Minibinder design against heme oxygenase

The target was heme oxygenase from an unclassified Sediminibacterium.

Target sequence: MDSLHKIYIMQSLLKDQTAEKHRIAERKPFNMRMFKGELNQQAYLHYLEQQLAIFTALEQHPLPHPSLNRIESISADIQELETAGALRKGELTATTTYKNYLSGLTPSEQLPHIYLHYLAIAYGGQIMKTKVPSKGLFYDFHNFEACILSIRQIQQDSWVNEVNKGYDAIINIFDALEATLLETTKIIEHA

Starting binder sequence: MTKEEKEFKKLLKRLIKALKKNDDEVKKAVKALKRIIPQYFPDDPIYSTVDNYLDIILEELESK

In silico complex, binder last:
């Protein structure tokens, strides 16, 4: 009794042990602006530039299902925004740091980050698509059910620490995006 | 696709349509989704992202 009670807190589910940082990331001011439909095209383009860098690093190796590929959809949304007059601002230092971390992982070690980033935009992306100032091709998957299943079949509760590192990176990127947005807003108001 | 997944997708589509129009319909759709997600899809990450967004939607509605 005592050793079972003391030693074995049953390993919590991947969701339960990553839920706190997930909630923090989703409530960062930049993401809240996006979810509320308050981003203009310039700010959304800057967000997509960060996503392009991250997904390019994750797609250096074969994905669990080929229809998960996002690079072409993200690039198409960026082209849409550029055609509408938005200008690229480039990759944030927080994004470069995370991208470099991802690029140093083996394909197996990248899988927690694939779970993190691709499932975050599966069904949740359908809601977000209604809010962003773009067609939102980034959120559209061909063979949606097969894509989701390909990740579900391989997800592991042992990924908790690596998924939480991914959330920390997302938090840092949202903070940098918000700081950039506030600086741009400040310049416009005093121009 | 399972019957549970079909029901979820139907309710999600209902929520998406309601978000453009009507807070009362949004609240109904959110209530229905929050009932079925823990019952049908415990421990499934694609549904936890939706569940977190449902919480945010409810908080927004309550702040009005």
């Amino acid at each position: 009794m005592d050793s079972l009670h003391k030693i074995y807190i049953m390993q919590s589910l991947l969701k339960d042990q990553t839920a706190e940082k997930h909630r923090i990331a989703e409530r960062k001011p930049f993401n809240m602006r996006m979810f509320k439909g308050e981003l203009n095209q310039q700010a959304y383009l800057h967000y997509l530039e960060q996503q392009l860098a991250i997904f390019t690093a994750l797609e250096q190796h074969p994905l669990p299902h080929p229809s998960l590929n996002r690079i072409e959809s993200i690039s198409a949304d960026i082209q849409e925004l550029e055609t509408a007059g938005a200008l690229r601002k480039g990759e944030l230092t927080a994004t470069t740091t995370y991208k470099n971390y991802l690029s140093g992982l083996t394909p197996s070690e990248q899988l927690p980050h694939i779970y993190l980033h691709y499932l975050a935009i599966a069904y949740g992306g359908q809601i977000m698509k209604t809010k962003v100032p773009s067609k939102g091709l980034f959120y559209d998957f061909h063979n949606f059910e097969a894509c989701i299943l390909s990740i579900r079949q391989i997800q592991q509760d042992s990924w908790v620490n690596e998924v939480n590192k991914g959330y920390d990176a997302i938090i840092n990127i949202f903070d940098a995006l918000e700081a950039t947005l506030l600086e741009t807003t400040k310049i416009i108001e005093h121009a | 696709m399972t019957k549970e997944e079909k029901e979820f997708k139907k309710l999600l589509k209902r929520l998406i349509k309601a978000l453009k129009k009507n807070d009362d319909e949004v609240k109904k759709a959110v209530k229905a989704l929050k009932r079925i997600i823990p019952q049908y899809f415990p421990d499934d990450p694609i549904y936890s992202t939706v569940d977190n967004y449902l919480d945010i939607i409810l908080e927004e509605l309550e702040s009005k």

The structures and outcomes described here were all computed, and none was measured.

Trial 1. D55N, placed in the starting design, seemed inconsequential for predicted binding. Aspartate and asparagine at this helix 3 position both only grazed the target's R27, so the negative charge probably contributed little. Binder L12 picked up a contact with target Q126, but the starting design remained the template, the best design so far.

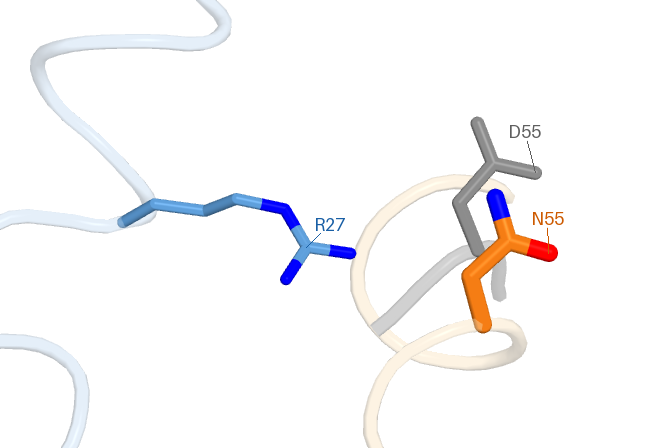
D55N beside target R27, with the old side chain in gray, the new one in orange and the target in blue. The close-ups each come from a single predicted structure, whose polar contacts are dashed; the text follows the consensus of the predictions, so the two can differ.

Trial 2. The F8M+N52R variant was predicted to bind far worse. In the template, F8 on helix 1 lay against target Y123, and N52 on helix 3 hydrogen-bonded to target E26. The variant could not be placed reliably on the target. Losing the aromatic ring or the short polar side chain could have been responsible, and neither swap was kept.

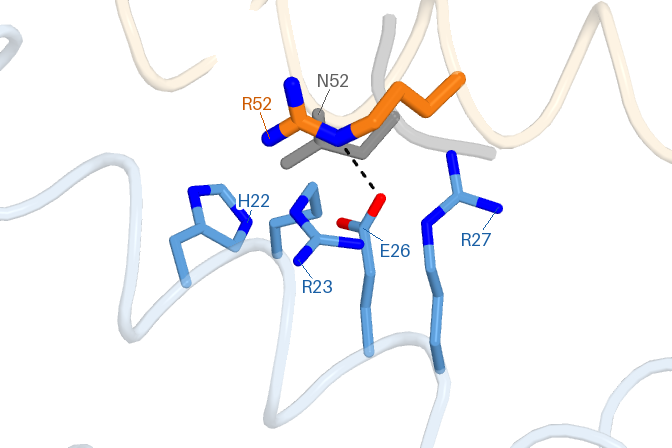
N52R with target H22, R23, E26 and R27.

Trial 3. Per the model, D44I+Y47W probably impaired recognition of the target severely. The binder's loop residue D44 had formed a salt bridge with target R152, and Y47 on helix 3 had rested on target Y123. No dependable binding arrangement emerged. Isoleucine cannot form that bridge and tryptophan may have been too bulky, but their effects were not separated. Both were dropped.

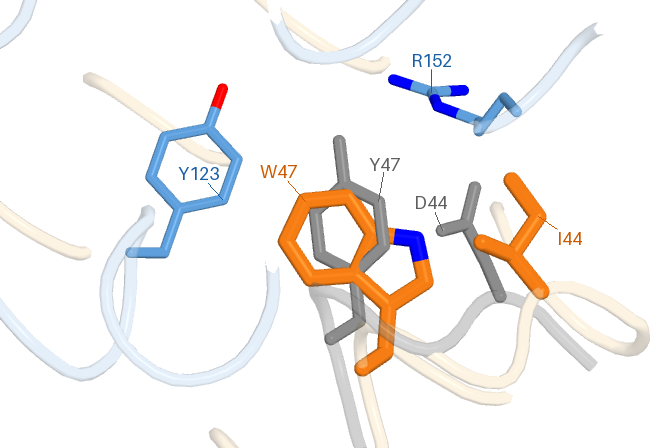
D44I+Y47W laid onto the template's pose, with target Y123 and R152.

Trial 4. For L15K+I57N, the predicted call was much worse. Binder L15 on helix 1 had touched target I127, and I57 on helix 3 had met target F35. The variant's position on the target was uncertain. Both swaps put polar groups where hydrophobic side chains had met, a plausible cost, and the template stayed as it was.

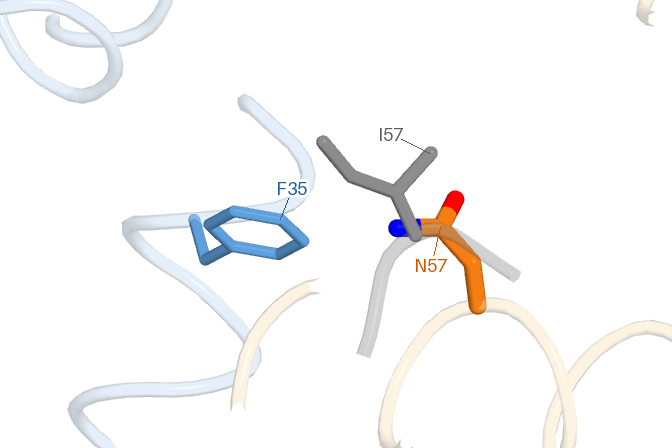
I57N beside target F35.

Trial 5. On this prediction, L15I would make binding far weaker. The leucine had leaned on target I127, whereas the isoleucine variant yielded no trustworthy complex and was discarded. Hydrophobicity alone was evidently insufficient. Isoleucine branches closer to the backbone, which may have disturbed helix 1 or its fit within the binder.

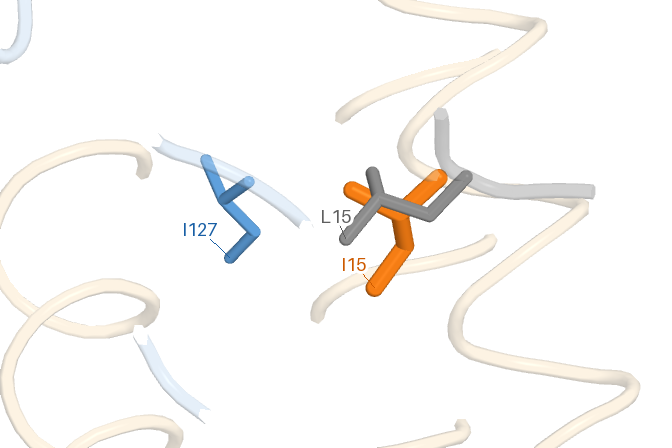
L15I beside target I127.

Trial 6. With Y47N, the modelled binder held the target much less firmly. Tyrosine had lain against target Y123, but asparagine made no lasting contact. Binder E60 gained a salt bridge with target K36, and binder D43 no longer sat near the like-charged target D16, yet these did not compensate. The contact with Y123 probably mattered more, and Y47 was retained.

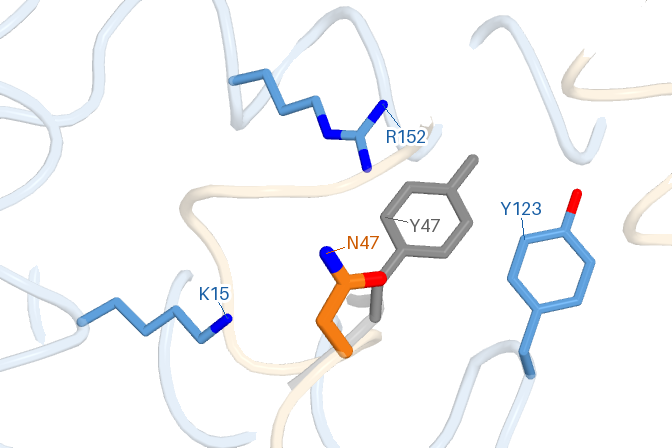
Y47N with target K15, Y123 and R152.

Trial 7. It seemed that T49S, placed in the template, was favorable to predicted binding. Threonine on helix 3 had only brushed target H22, E26, A120 and G124. Serine hydrogen-bonded to E26, and binder Y53 gained a hydrogen bond to target N31. Removing the methyl group may have freed the hydroxyl to turn toward the carboxylate. This variant became the template.

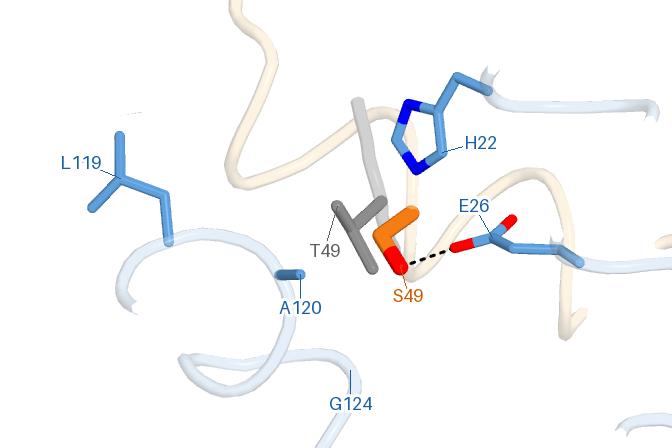
T49S with target H22, E26, L119, A120 and G124.

Trial 8. The I46V+S48A variant was predicted to bind better. On helix 3, valine kept isoleucine's contacts with target L119, Y123, I148 and R152. Position 48 stayed peripheral, its light contact shifting from target K15 to H22 and E26. Binder S49 gained a hydrogen bond to the backbone of target A120, and binder V50 reached target I127. A smaller residue at 46 may have seated the helix more closely, and alanine generally favors helices, but neither swap could be credited alone. Both entered the template.

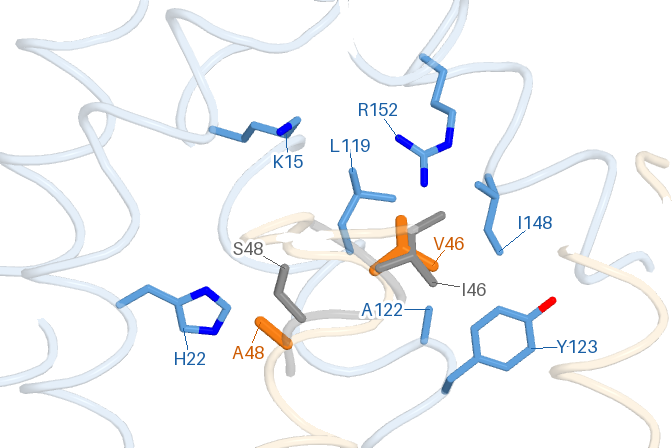
I46V+S48A with target K15, H22, L119, A122, Y123, I148 and R152.

Trial 9. Per the model, V50A probably enhanced recognition of the target. Valine on helix 3 had contacted target Y123 and I127, and alanine kept only Y123. However, binder S49 now nestled against target A120, and binder L12 met target Q126. Less bulk may have let the neighboring surfaces fit together better. V50A was carried forward.

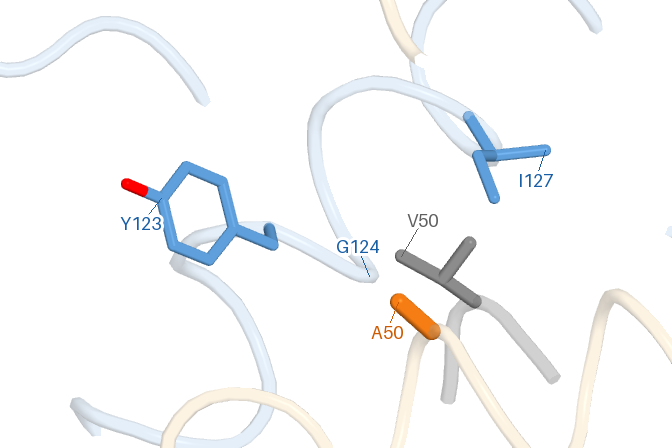
V50A with target Y123, G124 and I127.

Trial 10. For S49G+E60W, the predicted call was far worse. By now binder S49 hydrogen-bonded to target H22 and E26 and sat against A120, whereas glycine only skimmed H22, E26 and G124. Farther along helix 3, tryptophan touched target K36 as glutamate had. Binder Y53 gained contact with target I127, while binder P45 lost target K15. The missing hydroxyl was a likely cause, although E60W may have contributed. Neither swap was kept.

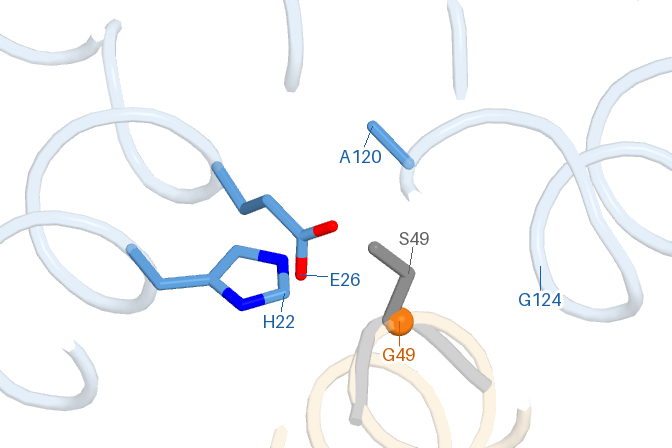
S49G with target H22, E26, A120 and G124.

Trial 11. On this prediction, E5Q+P45G would make binding weaker. E5 on helix 1 had formed a salt bridge with target R152, which glutamine hardly reached. P45, at the start of helix 3, had fitted against target K15, Y115, L119 and Q155, while glycine just grazed K15 and Y115. Binder K9 also lost contact with target Y123. Either the missing charge or the missing rigid ring could explain the decline, and the template was unchanged.

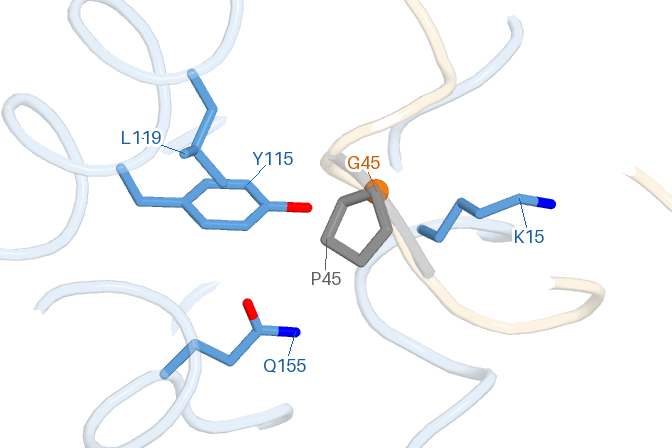
P45G with target K15, Y115, L119 and Q155.

Trial 12. With L15N, the modelled binder held the target far less firmly. Binder L15 made only slight contact with target I127 in this template, yet the variant had no reliable placement and was dropped. So small a contact did not explain the loss. Taken with L15I, the result suggested that leucine's shape helped support the binder's own fold.

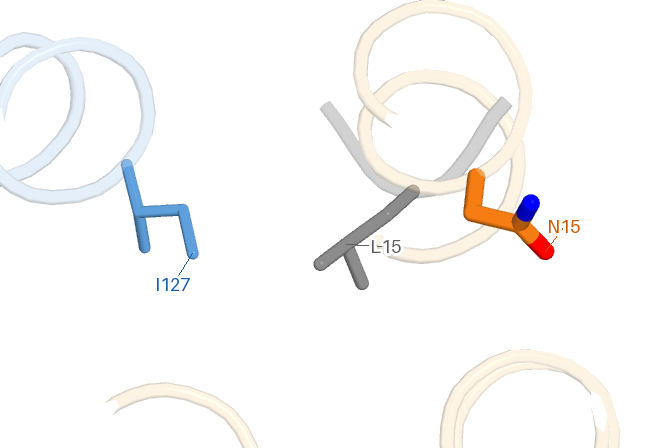
L15N laid onto the template's pose, beside target I127.

Trial 13. D43G, placed in the template, seemed to make little difference to predicted binding. The loop aspartate had touched target S12 while lying near the negatively charged target D16. Glycine had only a faint contact with target K15. Relief from repulsion may have offset the lost contact, or neither mattered much. The template kept D43.

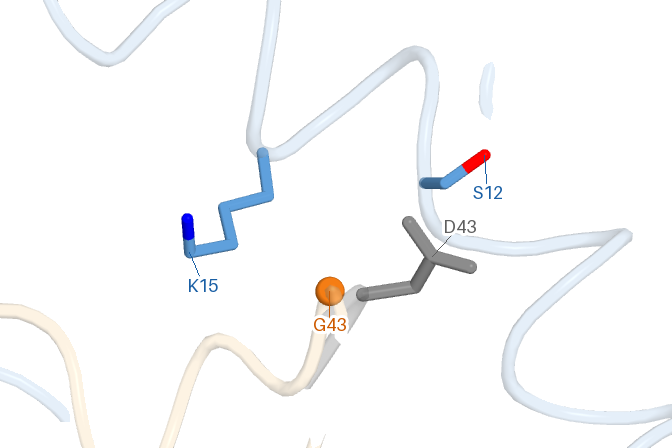
D43G with target S12 and K15.

Trial 14. The L12F variant was predicted to bind about as well as the template. Leucine on helix 1 had contacted target Q126 and I127, and phenylalanine added Y123. Binder I16 also reached I127, but binder K9 lost Y123, and binder V46 lost target L119 and R152. The larger ring apparently traded some contacts for others, and it was not adopted.

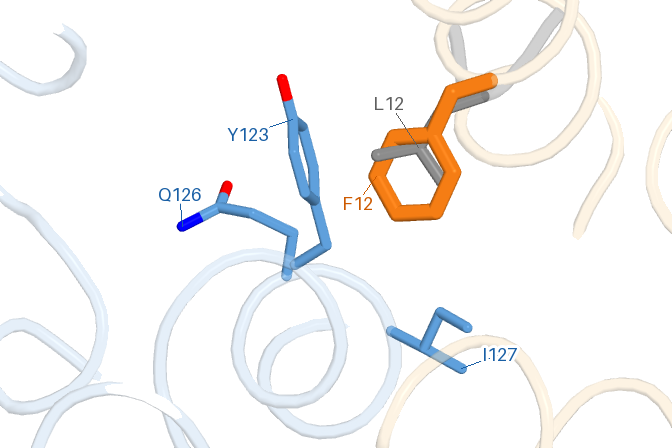
L12F with target Y123, Q126 and I127.

Trial 15. Per the model, D55M probably impaired recognition of the target greatly. Binder D55 had scarcely touched target R27, yet the methionine variant settled into no credible complex and was set aside. The contacts did not explain this. Since asparagine had been tolerated in an earlier template, the position may prefer a short polar side chain, charged or not.

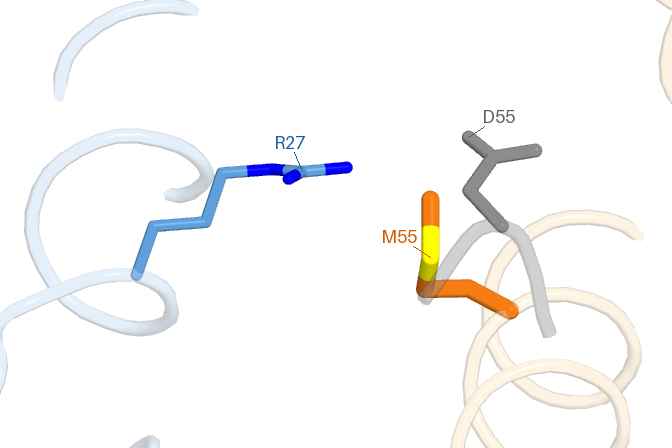
D55M laid onto the template's pose, beside target R27.

Trial 16. For N52K, the predicted call was much worse. Binder N52 had hydrogen-bonded to target E26, and the lysine variant could not be positioned with confidence. Lysine might in principle pair with E26, but target R23 and R27 lay nearby. A long, positive side chain may have been crowded or repelled there, which would also fit the variant containing N52R. The template kept N52.

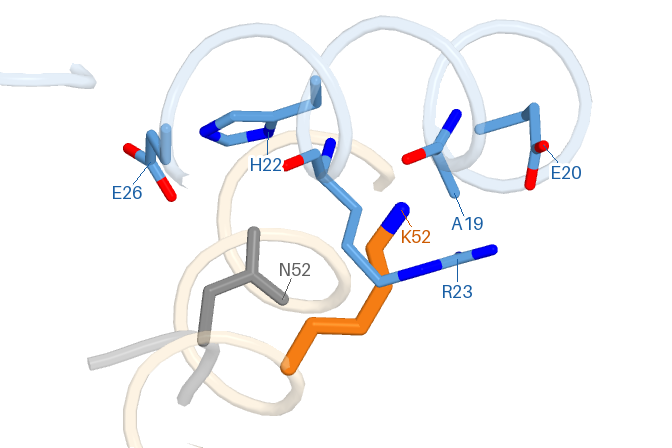
N52K laid onto the template's pose, with target A19, E20, H22, R23 and E26.

The best design overall was the template from trial 9, carrying I46V+S48A+T49S+V50A. It was predicted to bind far better than the starting design, and its interface was modelled with confidence.

Final binder sequence: MTKEEKEFKKLLKRLIKALKKNDDEVKKAVKALKRIIPQYFPDDPVYASADNYLDIILEELESK

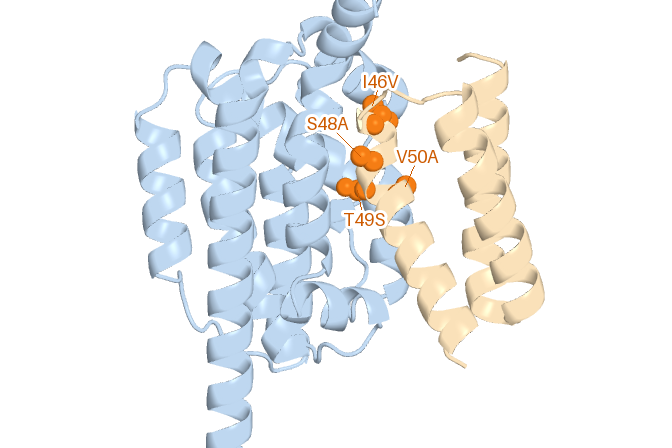
The final complex, with the target in pale blue, the binder in pale orange and the side chains that differ from the start as orange spheres.

The predictions favored a binder whose helix 3 fitted closely against the target, with compact side chains near target L119, A120 and Y123: valine at 46, serine at 49 and alanine at 50. Valine was tested only together with the peripheral alanine at 48. Binder Y47 and F8 supplied aromatic contacts with Y123, and short polar groups, binder S49 and N52, suited target E26.

Around this center, the modelled interface used binder P45 against target Y115 and L119, binder L12 and I16 along target Q126, and binder Y53, I56 and I57 around target F35. Acidic binder residues met the target's arginines, E5 and D44 at R152 and E59 at R27. Most of these were never varied alone, so their individual importance remained uncertain.

The predictions argued against replacing binder L15, even with isoleucine, and against asparagine at 47, a long positive side chain at 52 or methionine at 55. Glycine at 45 or 49 also looked unpromising, though each appeared only alongside another swap. D43G, L12F and D55N were tolerated without predicted gain.